User: My starting design is a 71-residue minibinder against a DUF4440 domain-containing protein from Hyphomicrobiales.

Starting design: DDDDNFDDDDIKFYRRIFRKTLPVLLDMYDDFDDDELDVLLNVDFENPDDIRKMYKVLKDYFFWFLPPPNR

Target: MRTISTAILGLAVSIGLAGSVEAQSARSDIEAALVTFTKAFNAKDAAAVAAHYTEDAAVLPPDSRRVDGRGKIQQFWQGAIDGGVSDLALEAVEISESGNFAFEVGKFTLKAPGKDDKPVDQAGKYVVIWKKGTDGAWQLYRDIWNADPATQQ

Predicted starting complex, target first:
Amino acid sequence: MRTISTAILGLAVSIGLAGSVEAQSARSDIEAALVTFTKAFNAKDAAAVAAHYTEDAAVLPPDSRRVDGRGKIQQFWQGAIDGGVSDLALEAVEISESGNFAFEVGKFTLKAPGKDDKPVDQAGKYVVIWKKGTDGAWQLYRDIWNADPATQQ
Amino acid sequence: DDDDNFDDDDIKFYRRIFRKTLPVLLDMYDDFDDDELDVLLNVDFENPDDIRKMYKVLKDYFFWFLPPPNR
Repeated sequence: MRTISTAILGLAVSIGLAGSVEAQSARSDIEAALVTFTKAFNAKDAAAVAAHYTEDAAVLPPDSRRVDGRGKIQQFWQGAIDGGVSDLALEAVEISESGNFAFEVGKFTLKAPGKDDKPVDQAGKYVVIWKKGTDGAWQLYRDIWNADPATQQ
Repeated sequence: DDDDNFDDDDIKFYRRIFRKTLPVLLDMYDDFDDDELDVLLNVDFENPDDIRKMYKVLKDYFFWFLPPPNR
């Protein structure tokens, strides 16, 4: 098979240009990361959730102290999981890319523990500042959210 | 001292959550002062007043997903 010129001909080319191969938009990469993030959370895998953050990331929850660093962010999400938060869904609404940063506004829904042991739905909005690493991966750098007004209870 | 904000359902609810989350909270935060640590490390989960004390310590740390007492 000498038509390698078609498949591997770019042996050196694919090596040299692997980084340019099918370069994905920040939106497509971020949307993929949100899928794996929510899958990890809903599988109760706080370590996999935390791995989506940069080493020096911060989360800024409503009415609670900020949490700094991937290690403590893992514990933060582990605490939410242990406390009964589940069924996380995230939807990117706006994404703006500038250099190695991207700014996402999104919506979330989740289930939280209720006083009668029945889960209670929550919904809200968030902003995530994403940071692109030298390996091309987008990770959460700053993560802030708060609930929407209750529809009526 | 804030007893009028807690009913029996609140006590049951926070007891349940605190039993599940306290170990991770103690690992996560390193800035509890001595009085706060005394409450958290010496809690009697069957004593409603201890649950109220734990709530006052913990409410500003990570309970963004919990309803407040008395709704």

How does it sit on the target?

Advisor: All structures and binding outcomes here are computed, not measured. The binder's first helix lies along the target, with F13 and I17 against target P113, and V24 and M28 against target Q75. Binder D10, R16, D30 and D31 form salt bridges with target K115, D117, K72 and R65, respectively.

A binder loop adds aromatic side chains: Y61 rests on target R65, while F62, W64 and F65 cover a largely nonpolar surface that includes target F76, V85 and W145.

User: What happens with K to L at position 59, F to Q at position 62 and F to Y at position 65?

Advisor: In that loop, K59 grazes target D63, F62 lies on target F76 and G79, and F65 meets target A80, G83, V85 and P113. Predicted binding is essentially unchanged, so the starting design remains the parent sequence, the one to build on. Y65 preserves the old contacts, while Q62 only brushes target S64. The individual effects cannot be separated.

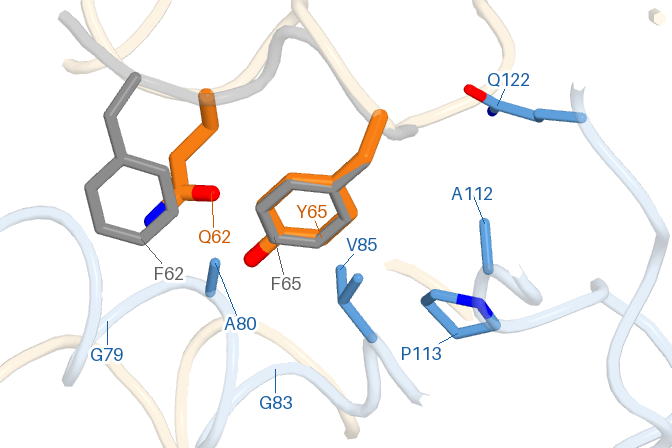
F to Y at position 65 and F to Q at position 62, with old side chains gray, new ones orange, and target residues including G79, V85 and P113 blue. Each close-up shows one of several predicted models, with close polar atoms joined by dashes; the description keeps to bonds found in a majority of the models.

User: And N to S at position 70?

Advisor: N70, near the binder's end, hardly reaches target K115. The predicted effect is neutral, and the substitution is set aside. Serine makes equally little contact, which may explain why.

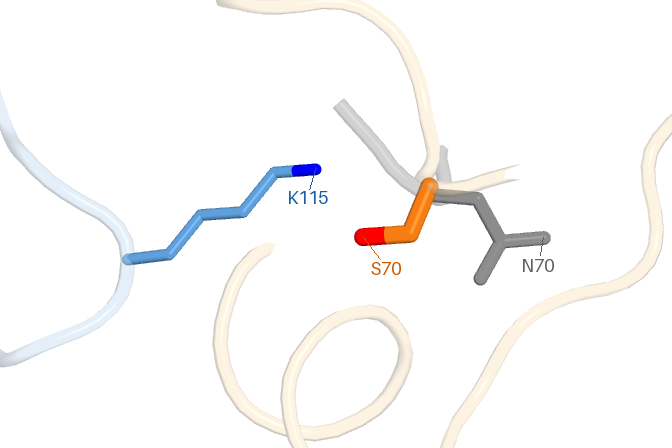
N to S at position 70, beside target K115.

User: What about D to E at position 30?

Advisor: D30, in the first helix, pairs with target K72. The modelled interaction gets stronger, and E30 enters the parent sequence. The salt bridge persists, and the backbones of binder Y61, F63 and W64 gain hydrogen bonds to target R65 or S64. The longer acid may let the loop settle without breaking the charge pair.

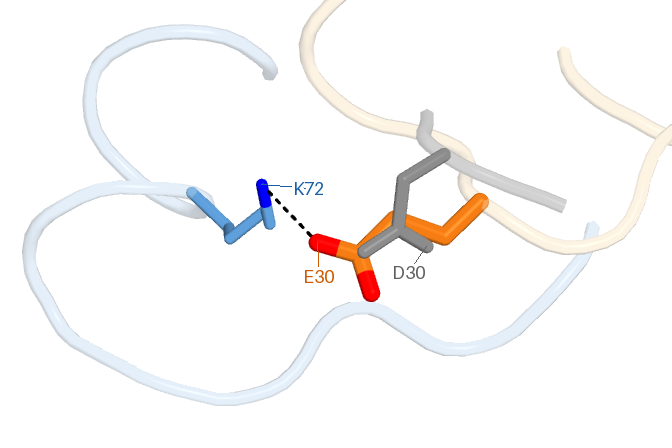
D to E at position 30, with target K72.

User: How does Y to E at position 61 fare?

Advisor: Y61 lies against target R65 and hydrogen-bonds to it through both side chain and backbone. Predicted binding is reduced, so tyrosine stays. E61 forms a salt bridge with that arginine, but the packing disappears, as does binder D31's bridge to it. Charge apparently cannot replace the ring here.

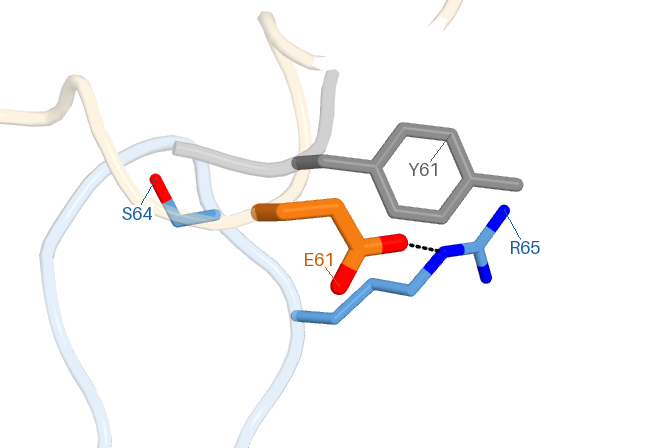
Y to E at position 61, near target S64 and R65.

User: What does N to S at position 70 do alongside E30?

Advisor: N70 still only skims target K115. Predicted binding is about the same, and the parent sequence stands. S70 now hydrogen-bonds to that lysine, perhaps offset by binder F65 losing its backbone bond to target Q122.

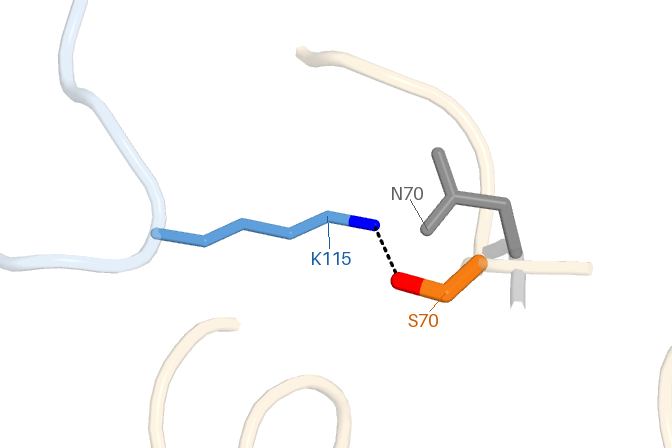
N to S at position 70, with target K115.

User: Take F to S at position 13, Y to L at position 61 and F to W at position 63.

Advisor: F13 covers target P113, G114 and K115, Y61 holds target R65, and F63's backbone bonds to target S64. The modelled interface deteriorates sharply, and the variant is dropped. L61 still lies on target R65 and W63 reaches target G79, but little S13 scarcely meets the target. Losing the F13 ring is a plausible cause, though it is not isolated.

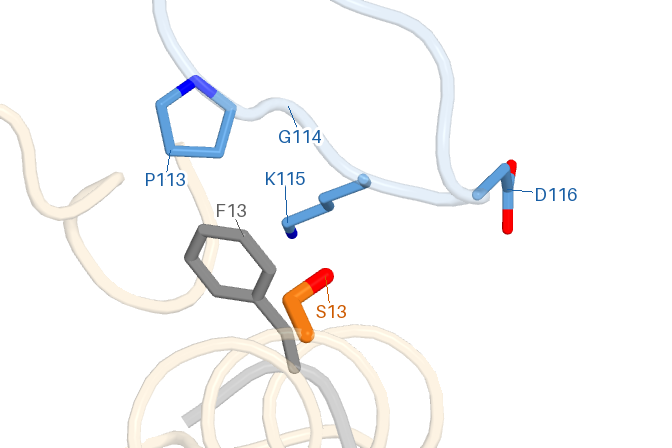
F to S at position 13, beside target P113 through D116.

User: And Y to F at position 61?

Advisor: Y61 offers target R65 both a ring and hydrogen bonds. The predicted effect is roughly neutral, leaving the parent sequence as it is. F61 retains only the packing, suggesting that the hydroxyl is dispensable.

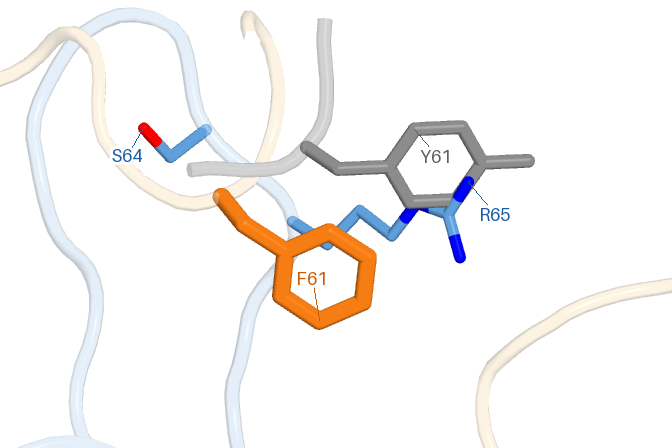
Y to F at position 61, near target S64 and R65.

User: What about D to Q at position 60?

Advisor: In the parent sequence, loop residue D60 lightly touches target D63, S64 and R65. The modelled interaction gets weaker, so D60 stays. Q60 hydrogen-bonds to target R65, but that arginine loses its salt bridge with binder D31 and its backbone bond with binder Y61. Glutamine may displace more useful partners.

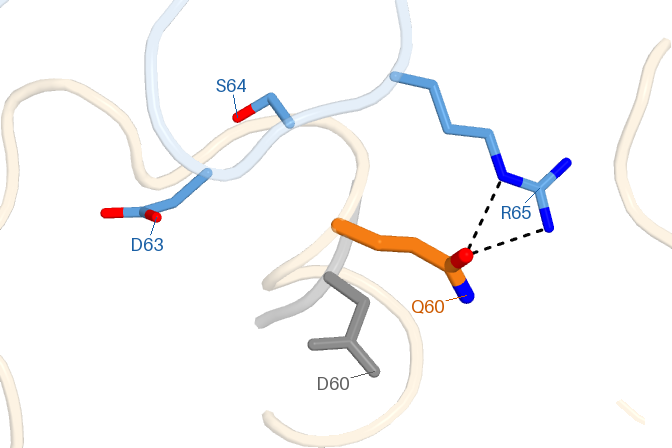
D to Q at position 60, with target D63, S64 and R65.

User: How about I to L at position 17?

Advisor: I17 extends from the first helix onto target P113. The predicted effect is negative, and isoleucine is retained. Leucine meets target G83 instead, and binder R16 loses its hydrogen bond to target G114. Side-chain shape seems to matter, since both residues are similarly hydrophobic.

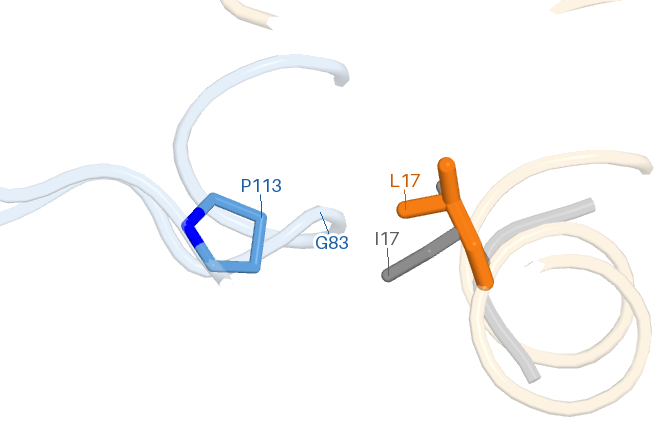
I to L at position 17, with target G83 and P113.

User: What follows from Y to E at position 29?

Advisor: Y29, in the same helix, leans on target V67. Predicted binding is effectively unchanged, and the variant is not kept. E29 has no lasting target contact, while binder D31 and E36 gain salt bridges with target K72 and R65. These may balance the lost packing.

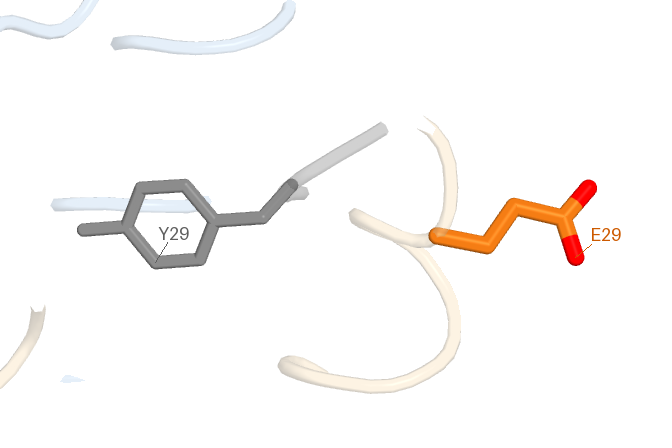
Y to E at position 29, with the old binder overlaid on the new pose.

User: And L to Y at position 22?

Advisor: L22, also in the first helix, makes no consistent contact with the target. The modelled interface improves, so Y22 joins the parent sequence. It has no regular target partner either. Elsewhere, binder V24 gains target Q78 and binder D31 pairs with target K72, while binder M28 leaves target V67 and F76. Similar shifts occur in neutral variants, so the contacts do not explain the gain.

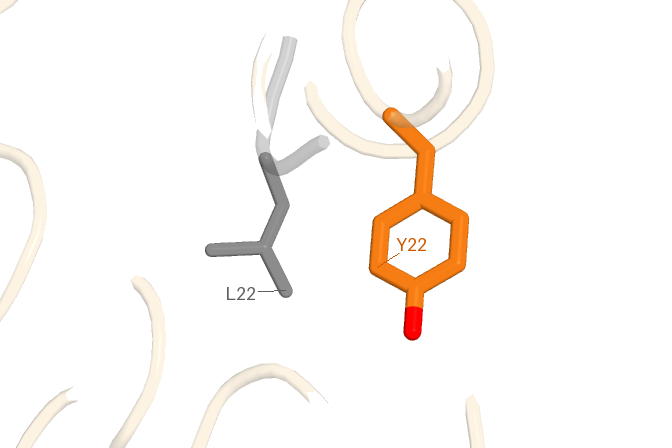
L to Y at position 22, with no target residue near enough to show.

User: What does D to E at position 10 do?

Advisor: D10, early in the first helix, forms a salt bridge with target K115. Predicted binding is greatly reduced, and aspartate stays. The variant cannot be placed reliably on the target, so its contacts are unknown. With charge conserved, the extra length may be responsible.

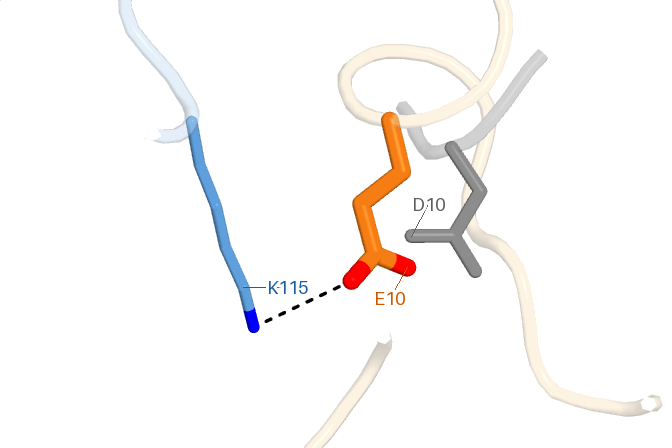
D to E at position 10, with target K115.

User: How does Y to F at position 61 fare with Y22 present?

Advisor: Y61 still rests on target R65 and hydrogen-bonds to it. The modelled interaction holds about steady, and the parent sequence is retained. F61 keeps the packing and bonds through its backbone to target S64, again suggesting that the ring suffices.

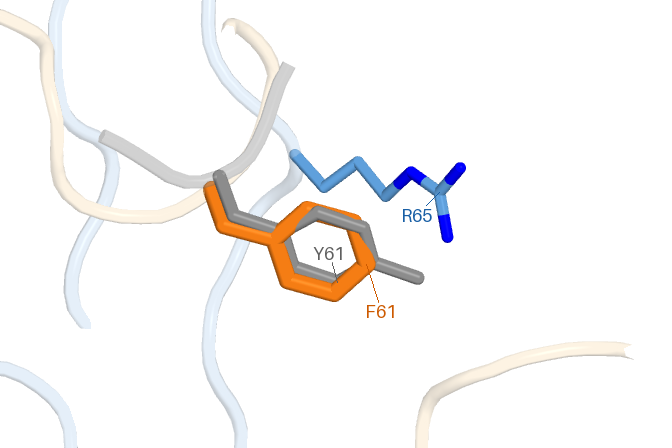
Y to F at position 61, beside target R65.

User: What about combining V to H at position 57, Y to F at position 61 and N to S at position 70?

Advisor: V57, in the third helix, has no stable target contact, Y61 sits on target R65, and N70 grazes target K115. Predicted binding is improved, and all three pass into the parent sequence. H57 brushes target R65, F61 lies against it, and S70 stays peripheral. Binder V24 and F62 gain contact with target G79 and F76, respectively. F61 and S70 are each neutral in earlier variants, but H57 is untested alone, so the gain could reflect histidine or the combination.

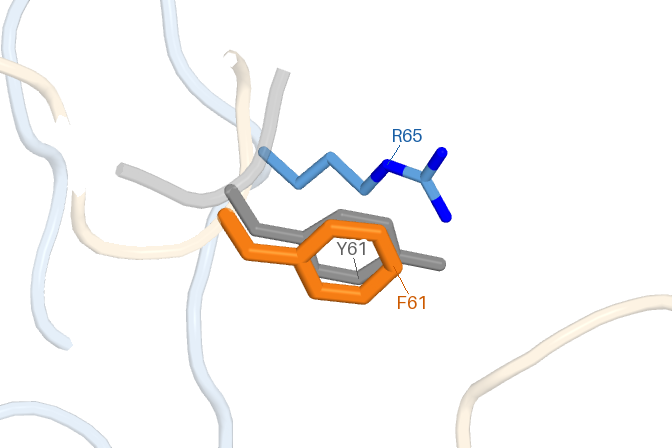
Y to F at position 61, shown with target R65.

User: Consider R to Y at position 16, M to I at position 28 and F to H at position 62.

Advisor: R16 pairs with target D117 and bonds to target G114's backbone, M28 touches target Q75, and F62 covers target F76 and G79. The predicted effect is strongly negative, so none is kept. Y16 loses hold of the target, I28 keeps target Q75, and H62 keeps only target F76. The missing arginine contacts are a likely contributor, though any of the three may matter.

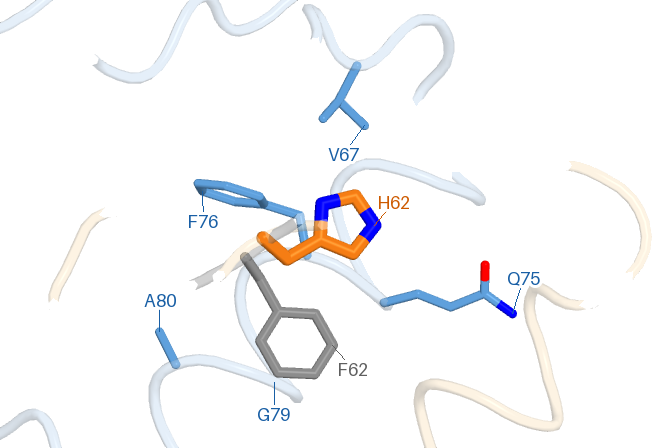
F to H at position 62, near target Q75, F76 and G79.

User: And D to P at position 60?

Advisor: D60 now engages target R65 through packing, a salt bridge and a backbone hydrogen bond. Predicted binding is nearly unchanged, and D60 remains. Proline keeps just the backbone bond; its rigidity may compensate for the rest.

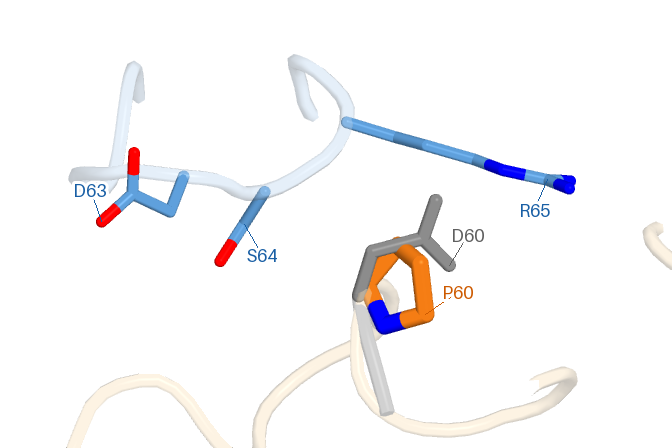
D to P at position 60, with target D63, S64 and R65.

User: Which design is best overall?

Advisor: It carries Y22, E30, H57, F61 and S70. Its predicted binding is greatly improved over the start, and its interface is modelled with confidence.

Final design: DDDDNFDDDDIKFYRRIFRKTYPVLLDMYEDFDDDELDVLLNVDFENPDDIRKMYKHLKDFFFWFLPPPSR

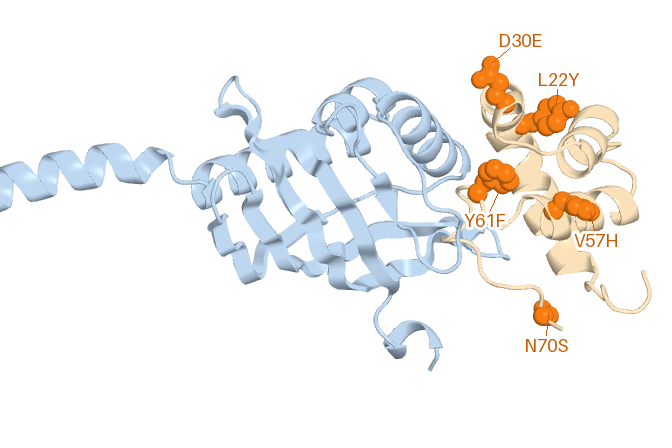
The whole final complex, with the target pale blue, the binder pale orange and the substituted side chains as orange spheres.

User: What does this target want from a binder?

Advisor: The predictions favor nonpolar packing bordered by charge pairs. Binder F62, W64 and F65 cover the surface around target F76, V85 and W145, although W64 is never varied and one neutral variant carries both Q62 and Y65. Against target P113, the favored binder residues are aromatic F13 and isoleucine rather than leucine at 17. Target R65 suits a ring at binder position 61, with aspartate or proline at 60.

Among the binder's charges, the predictions favor short D10 for target K115, R16 for target D117, longer E30, and acidic D31 and E36 for target K72 and R65. Binder Y22 and the H57, F61, S70 combination also help, for unclear reasons. The predictions disfavor glutamate at 10 or 61, glutamine at 60 and, less certainly because they change only alongside other substitutions, losing F13 or R16.